A nanobody against a TonB-dependent receptor plug domain

A phenylalanine on a loop of the target lay at the heart of this site, with isoleucines and a leucine nearby and polar side chains around them. The target was a TonB-dependent receptor plug domain-containing protein from Flavobacteriaceae, possibly just one domain of it. All structures and effects described here came from computation, and none was measured in an experiment.

Target sequence: MSCKSQQDGVIIESAKQPNNEVSNLKVEIPLSDYLRQLSGVTVRGSGDDISIRVRSGGNSLVMSSEPLFLINGNQFNGSFNELTGIISTADIKSVQVYKDASDTSFYGVRGANGVISIKLK

Starting nanobody: QVQLVESGGGLVQPGGSLRLSCAASGSISRMNLIGWYRQAPGEQRESVASMNRRGITFYADSVKGRFTISRDNAKNTVALQMNSLKPEDTAVYYCHAFRIERGDSNDYWGQGTQVTVSS

A model of the two together, with the target as the first chain:
Amino acid sequence: MSCKSQQDGVIIESAKQPNNEVSNLKVEIPLSDYLRQLSGVTVRGSGDDISIRVRSGGNSLVMSSEPLFLINGNQFNGSFNELTGIISTADIKSVQVYKDASDTSFYGVRGANGVISIKLK
Amino acid sequence: QVQLVESGGGLVQPGGSLRLSCAASGSISRMNLIGWYRQAPGEQRESVASMNRRGITFYADSVKGRFTISRDNAKNTVALQMNSLKPEDTAVYYCHAFRIERGDSNDYWGQGTQVTVSS
């Protein structure tokens, strides 16, 4: 029995990280749709009532609170809905999620629900 | 640099009202987001109410229907009307502004004003 389908691209990059980053975002696609593509990110709701959750690397349950959002490395203290009211998908260079304690511990308790880092063009 | 100064905090009975005001030394009309955060002892600072440049408001679920944020760009002030206050609203309330500049972003915080809801 052959496993060659798992060797293509996957083996080369068996050390490759989970898909935790997206870039080249298009203005016609909502940020929430891009976030839905990130590993461990759950998007619920629609319109003006969207909530984002991140599964902790050491926790199998979806977290009860929204993650910490960063804009250009600066902590954004608001909700996802506040965030989308001040930035456009067209202005985003990349979005990256951090789920593991090794990546989020720098932010202390504020990083306990995961961290979503947004870099602007 | 923008300086933010809060006023209007104090001691009030449950069910009472307070109006917080925040005066800014710079133009608040250029802030992407301006509003109020609070921090109770032992807790993280949390957003209470905010308003973006287009006047769209956001409220924490725990305060919806009880708190109203307003802004006066000409006077460079933002206010928080707090009605039907509860003991769990007890916290230091901070005026906050957030500005995105080319390649950077900045938070501006006031010194805070204490709100205590106690019988």

Residues are numbered sequentially along each chain, without an antibody numbering scheme. That phenylalanine, the target's Phe76, formed a hydrophobic patch with Ile71, Ile86 and Leu120, which the binder covered with Asn32 and Leu33 of CDR1 and Phe98 and Ile100 of CDR3. CDR2 met the target's helical stretch from Asn81 to Gly85, while the binder's Ser105 hydrogen-bonded to the target's Ile71 and Asn74. Each step applied swaps to the binder and was compared with the incumbent, the best design up to that point.

The first step, I28V+F58N, was predicted to bind far worse than the starting design. The binder's Ile28, in CDR1, had made no lasting contact, whereas Phe58, in CDR2, had rested against the target's Asn81 and Glu82. The variant could not be placed reliably on the target. Losing the broad aromatic face is the likelier cause, although the swaps were not separated.

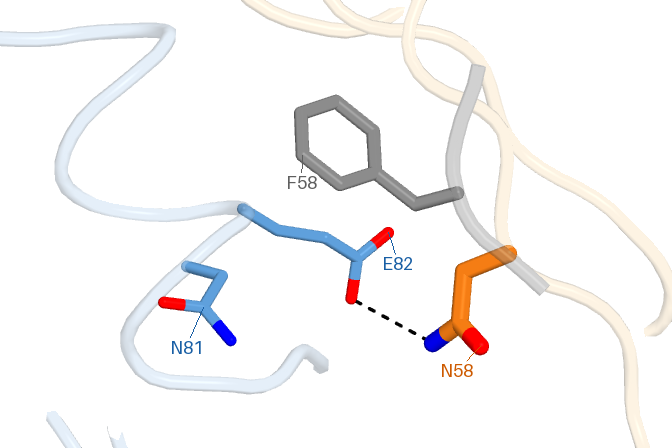
F58N beside the target's Asn81 and Glu82, with the old side chain gray, the new one orange and target residues blue. Each close-up shows one of several predicted models, with close polar atoms joined by dashes; the discussion ignores those that don't recur across predictions.

With F58Y, the modelled interaction got stronger, and this variant became the incumbent. Tyrosine kept the ring against the target's Asn81 and Glu82 and added a hydrogen bond to the backbone of Asn81. A ring tipped with a hydroxyl plausibly suits such a polar surface, since it preserves the packing while offering a bonding partner.

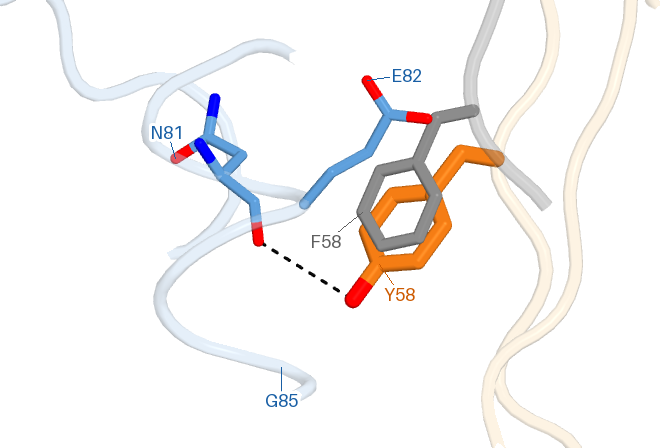
F58Y with the target's Asn81, Glu82 and Gly85.

I100K+S105T scored far below the incumbent. In CDR3, Ile100 had lain against the target's Ile86 and Leu120, and Ser105 had hydrogen-bonded to Asn74, partly through its own backbone. No dependable binding mode emerged for the variant. Lysine would bring a charge onto a hydrophobic patch, and threonine would add a branch close to the target, so either could have been responsible.

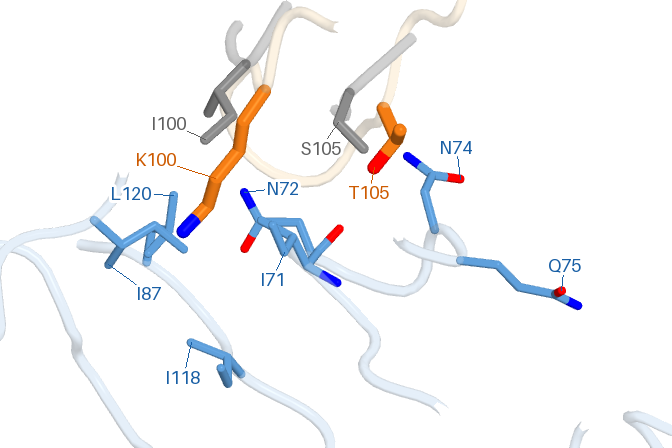
I100K+S105T laid onto the earlier design's pose, with target residues including Ile71, Asn74 and Leu120.

The next step, I100W+E101A, also left the modelled interaction much weaker. It replaced the binder's Ile100 again, along with Glu101, which had only grazed the target's Asn72, and the resulting pose was uncertain. Tryptophan is hydrophobic but much larger than isoleucine, so the space beside the target's Ile86 and Leu120 may have been too small, though the alanine could not be cleared of blame.

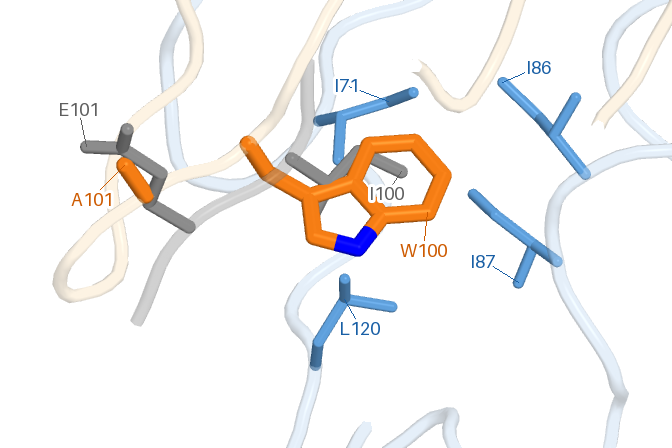
I100W+E101A laid onto the earlier design's pose, near the target's Ile71, Ile86, Ile87 and Leu120.

N32E+D104N was predicted to bind worse. The binder's Glu32 sat against the target's Ile86 as Asn32 had, and Asn104 in CDR3 kept the hydrogen bond that Asp104 had made to the target's Asn74. These unchanged contacts did not explain the drop, although a carboxylate beside an isoleucine might be costly to strip of water.

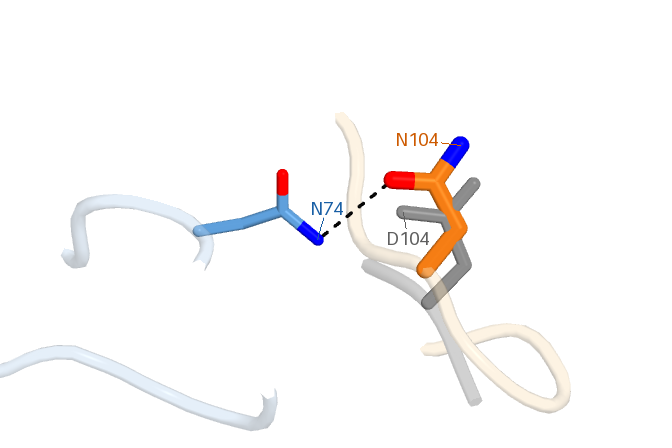
D104N next to the target's Asn74.

D104S+S105A scored above the incumbent and replaced it. The binder's residue 104 gave up its bond to the target's Asn74 and used its backbone to bond to Asn72. Ala105 lost the serine's side-chain bond to Asn74, kept the backbone one and settled against the target's Ile71, while the binder's Asp107 picked up a bond to Asn74. Small side chains may have let the CDR3 backbone lie more comfortably along this loop, but the credit belonged to the pair.

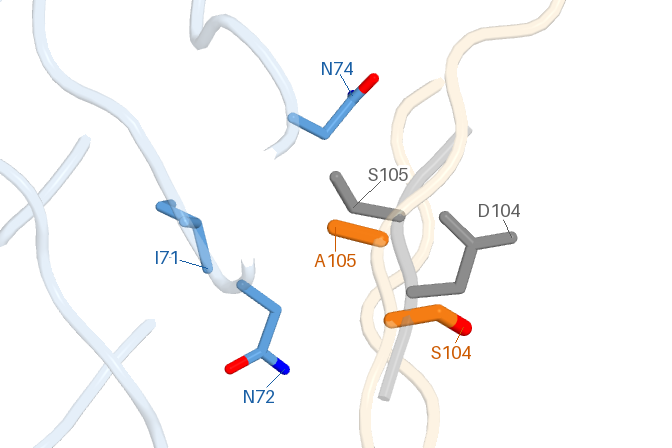
D104S+S105A with the target's Ile71, Asn72 and Asn74.

For G103D+N106V, the prediction was again better binding, and both swaps were carried forward. Asp103 in CDR3 only brushed the target's Asn72, as glycine had, and Val106 made no persistent contact where asparagine had skimmed the target's Asn74. The binder's Ala105 shifted its packing from Ile71 to Asn74. So little changed directly that the gain may reflect the shape or stiffness of the loop.

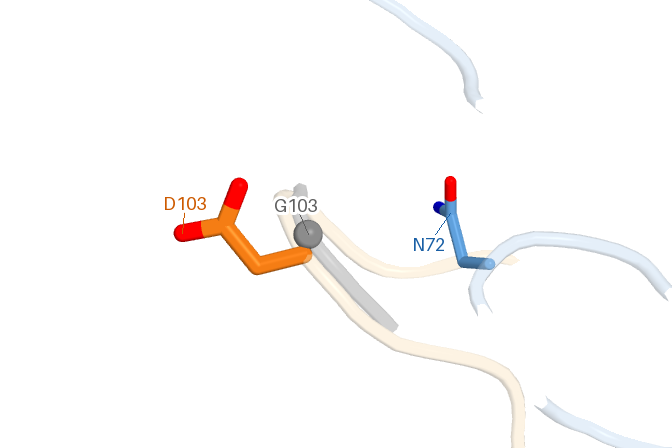
G103D beside the target's Asn72.

D103T+A105V made the modelled interaction far weaker. The binder's Thr103 stayed at the margin, lightly touching the target's Asn72 and Asn74. Val105 pressed on both Ile71 and Asn74, where alanine had packed only on Asn74, but the binder's Ile100 lost its contact with Ile71. The branched valine may have crowded the loop, gaining local packing at a neighbour's expense, though it was not tested alone.

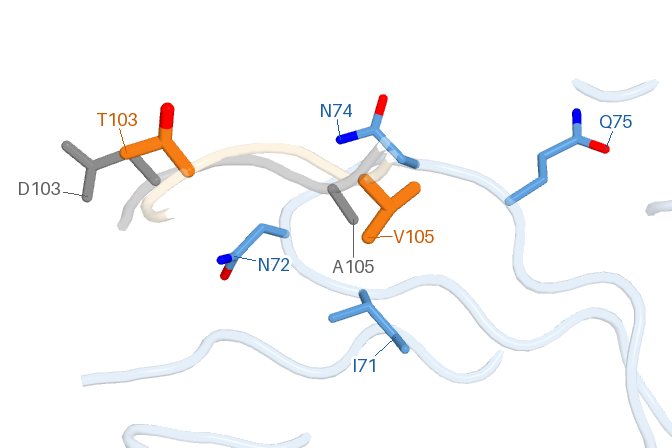
D103T+A105V with the target's Ile71, Asn72, Asn74 and Gln75.

I34V+D107N was predicted to bind better and became the new incumbent. The binder's residue 34, in CDR1, had no stable target contact before or after. In CDR3, Asp107 had bonded to the target's Asn74, whereas Asn107 bonded to the backbone of Gln75, and Ala105 stopped packing on Asn74. An amide can donate a hydrogen bond to a backbone carbonyl, which a charged aspartate cannot. That could explain the gain, although an indirect effect of Val34 remained possible.

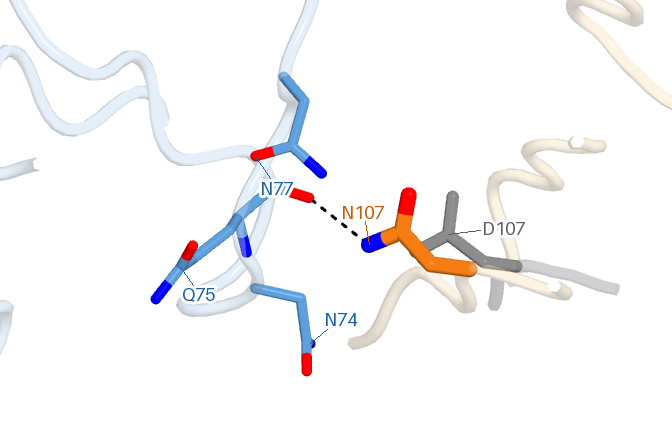
D107N with the target's Asn74, Gln75 and Asn77.

Then came N32R+Y58P, which scored far below the incumbent. The binder's Asn32 had lain against the target's Ile86, and Tyr58 against Asn81 and Glu82, but the variant found no convincing position. Arginine would put a long, charged chain by the hydrophobic patch, while proline would remove the aromatic ring and could distort the strand carrying it. Their shares of the loss could not be told apart.

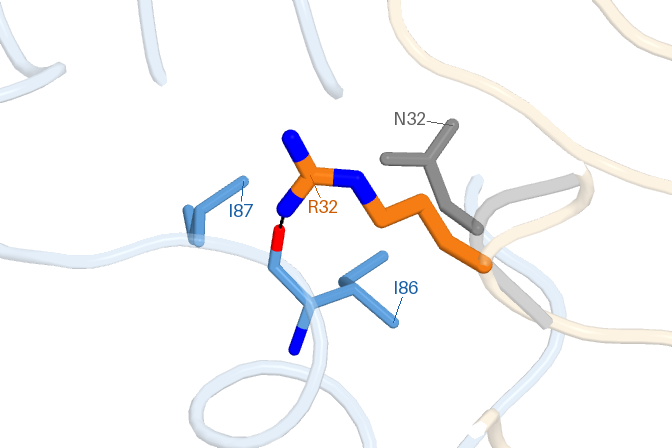
N32R near the target's Ile86 and Ile87.

F98I, on its own, was predicted to bind much worse. The binder's Phe98 had spanned the target's Ile71, Phe76 and Ile86, but isoleucine only just reached the latter two. The binder's Ile100 also lost Leu120, and Ser104 lost its backbone bond to Asn72, which a bond from Arg54 in CDR2 to the target's Gly85 backbone did not offset. Hydrophobicity alone was evidently insufficient: the ring's breadth seemed to fill the centre and hold the rest of CDR3 in place.

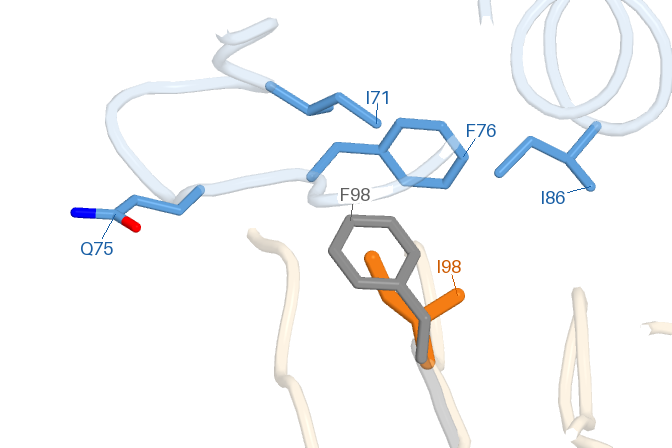
F98I with the target's Ile71, Gln75, Phe76 and Ile86.

Under the single swap I100K, the modelled interaction got far weaker. The binder's Ile100 had by now been nestling against the target's Ile71 and Leu120, and with lysine there was no trustworthy pose. This swap therefore sufficed for a large loss without the threonine that accompanied it earlier, probably because a charged amine is poorly accommodated among aliphatic side chains.

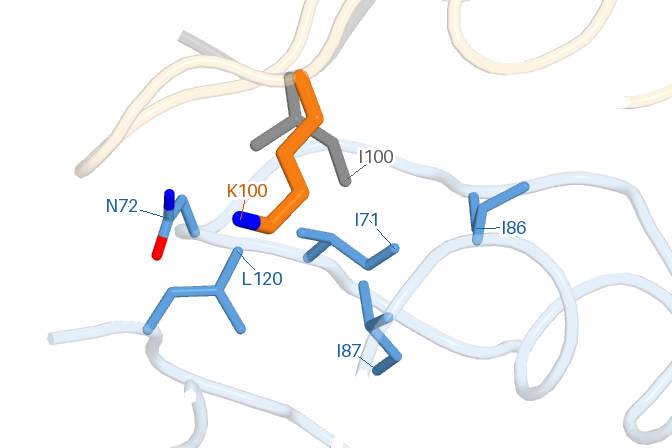
I100K laid onto the earlier design's pose, with target residues including Ile71, Ile86 and Leu120.

N52T+A105G scored well below the incumbent, a large loss. In CDR2, Asn52 had hydrogen-bonded to the backbone of the target's Gly85, and threonine merely leaned on that residue. In CDR3, Gly105 lost alanine's backbone bond to the target's Asn74 and made only glancing contact with it and Ile71, while Ser104 let go of Asn72. Threonine may be too short for the bond and glycine too flexible to hold the loop, and either could account for the result.

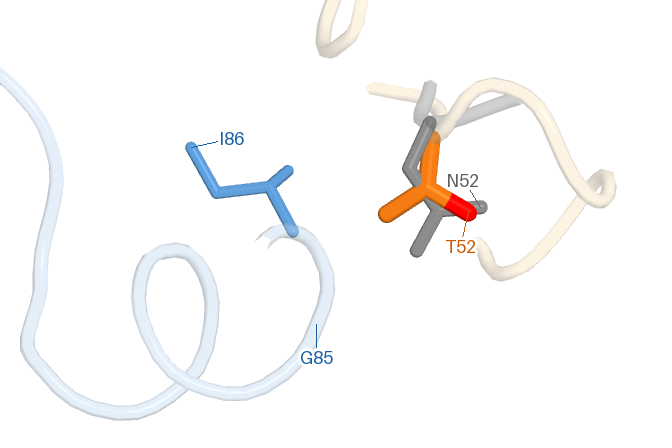
N52T with the target's Gly85 and Ile86.

E101L scored about level with the incumbent, which stayed in place. The binder's Glu101 had hardly touched the target's Asn72, and Leu101 made a hydrogen bond to it through the backbone. Trading a charged side chain for a greasy one with so little effect suggests that this side chain points away from the interface.

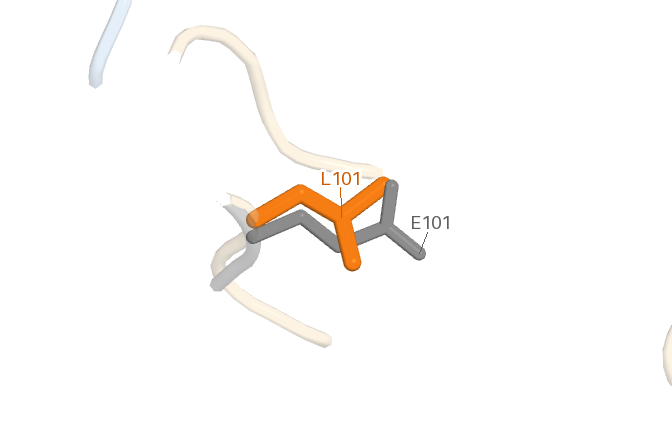
E101L, with no target residue close enough to be drawn.

For L33W+I100V, predicted binding was far worse. The binder's Leu33 had fitted against the target's Phe76, Glu82 and Ile86, and Ile100 against Ile71 and Leu120. The variant's placement was too uncertain to read new contacts from. Tryptophan may have overfilled one snug space, or valine underfilled the other, or both.

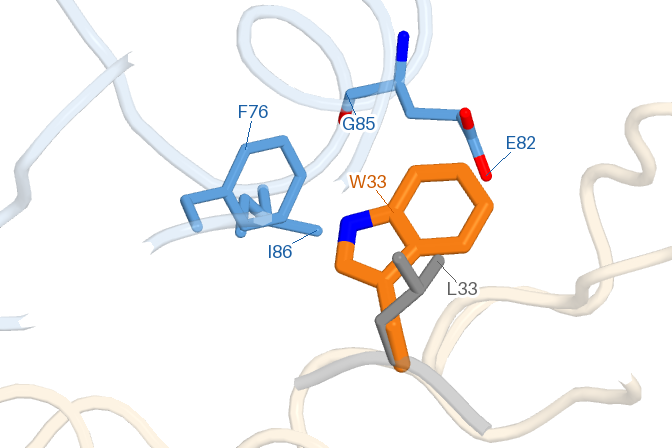
L33W laid onto the earlier design's pose, with the target's Phe76, Glu82, Gly85 and Ile86.

A105P greatly weakened the modelled interaction. Proline packed on the target's Ile71 and Asn74, but alanine's backbone bond to Asn74 disappeared, as did the contact of the binder's Ile100 with Ile71 and the bond from Ser104 to Asn72. Proline has no backbone NH to donate and restricts the chain's geometry. Together with the threonine, valine and glycine variants, this suggests a need for a small side chain on an ordinary backbone.

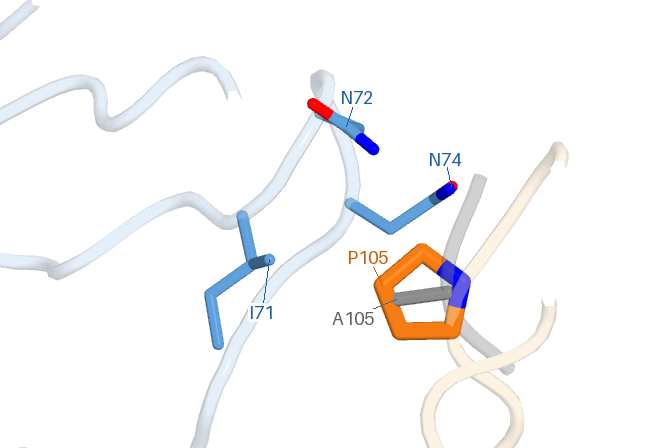
A105P with the target's Ile71, Asn72 and Asn74.

N32A+S50E was predicted to bind far worse. The binder's Asn32 had rested on the target's Ile86, and Ser50 in CDR2 had hydrogen-bonded to the target's Glu82. The variant yielded no reliable complex. Glutamate would set a negative charge against Glu82, making repulsion a natural explanation, though the smaller alanine may also have cost some packing.

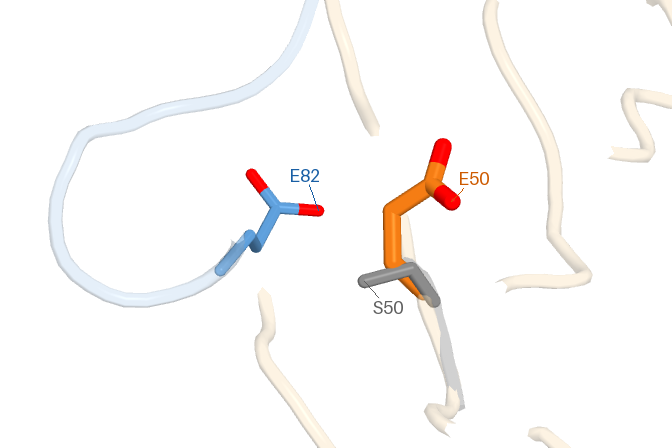
S50E laid onto the earlier design's pose, beside the target's Glu82.

The best design overall was the incumbent established by I34V+D107N, carrying I34V+F58Y+G103D+D104S+S105A+N106V+D107N relative to the start. It was predicted to bind far better than the starting nanobody, and its interface was modelled with confidence.

Final sequence: QVQLVESGGGLVQPGGSLRLSCAASGSISRMNLVGWYRQAPGEQRESVASMNRRGITYYADSVKGRFTISRDNAKNTVALQMNSLKPEDTAVYYCHAFRIERDSAVNYWGQGTQVTVSS

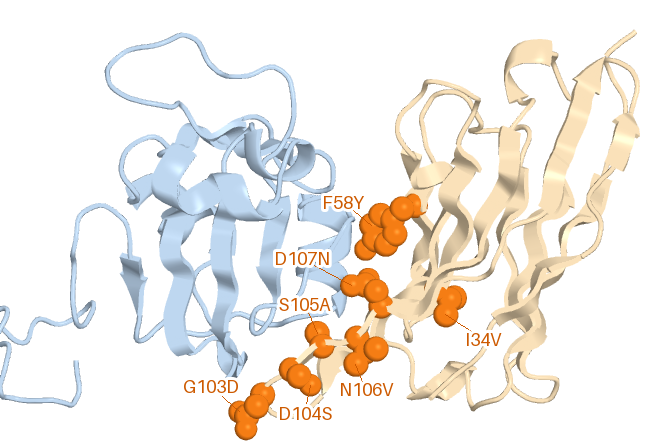
The whole final complex, with the target pale blue, the binder pale orange and side chains that differ from the start as orange spheres.

The predictions favored a binder that covered the target's Ile71, Phe76, Ile86 and Leu120 with closely fitted hydrophobic side chains: an aromatic ring at 98, isoleucine at 100 and leucine at 33, with neutral Asn32 alongside. Along the target's helical stretch, they favored tyrosine at 58 against Asn81 and Glu82, a small hydrogen-bond donor at 50 for Glu82, and asparagine at 52 for the Gly85 backbone. Along the target's loop, they favored small residues at 104 and 105, whose backbones bonded to Asn72 and Asn74, and an amide at 107 for the Gln75 backbone. The framework's Tyr37, never varied, packed on and bonded to the target's Asn77, while position 101 appeared tolerant.

The clearest things to avoid, each computed from a single swap, were isoleucine in place of the ring at 98, lysine at 100 and proline at 105. Paired swaps gave less certain warnings against resizing residues 33 and 100, changing Asn32 or Asn52, removing the ring at 58, putting a branched residue or glycine at 105, and facing the target's Glu82 with another acid.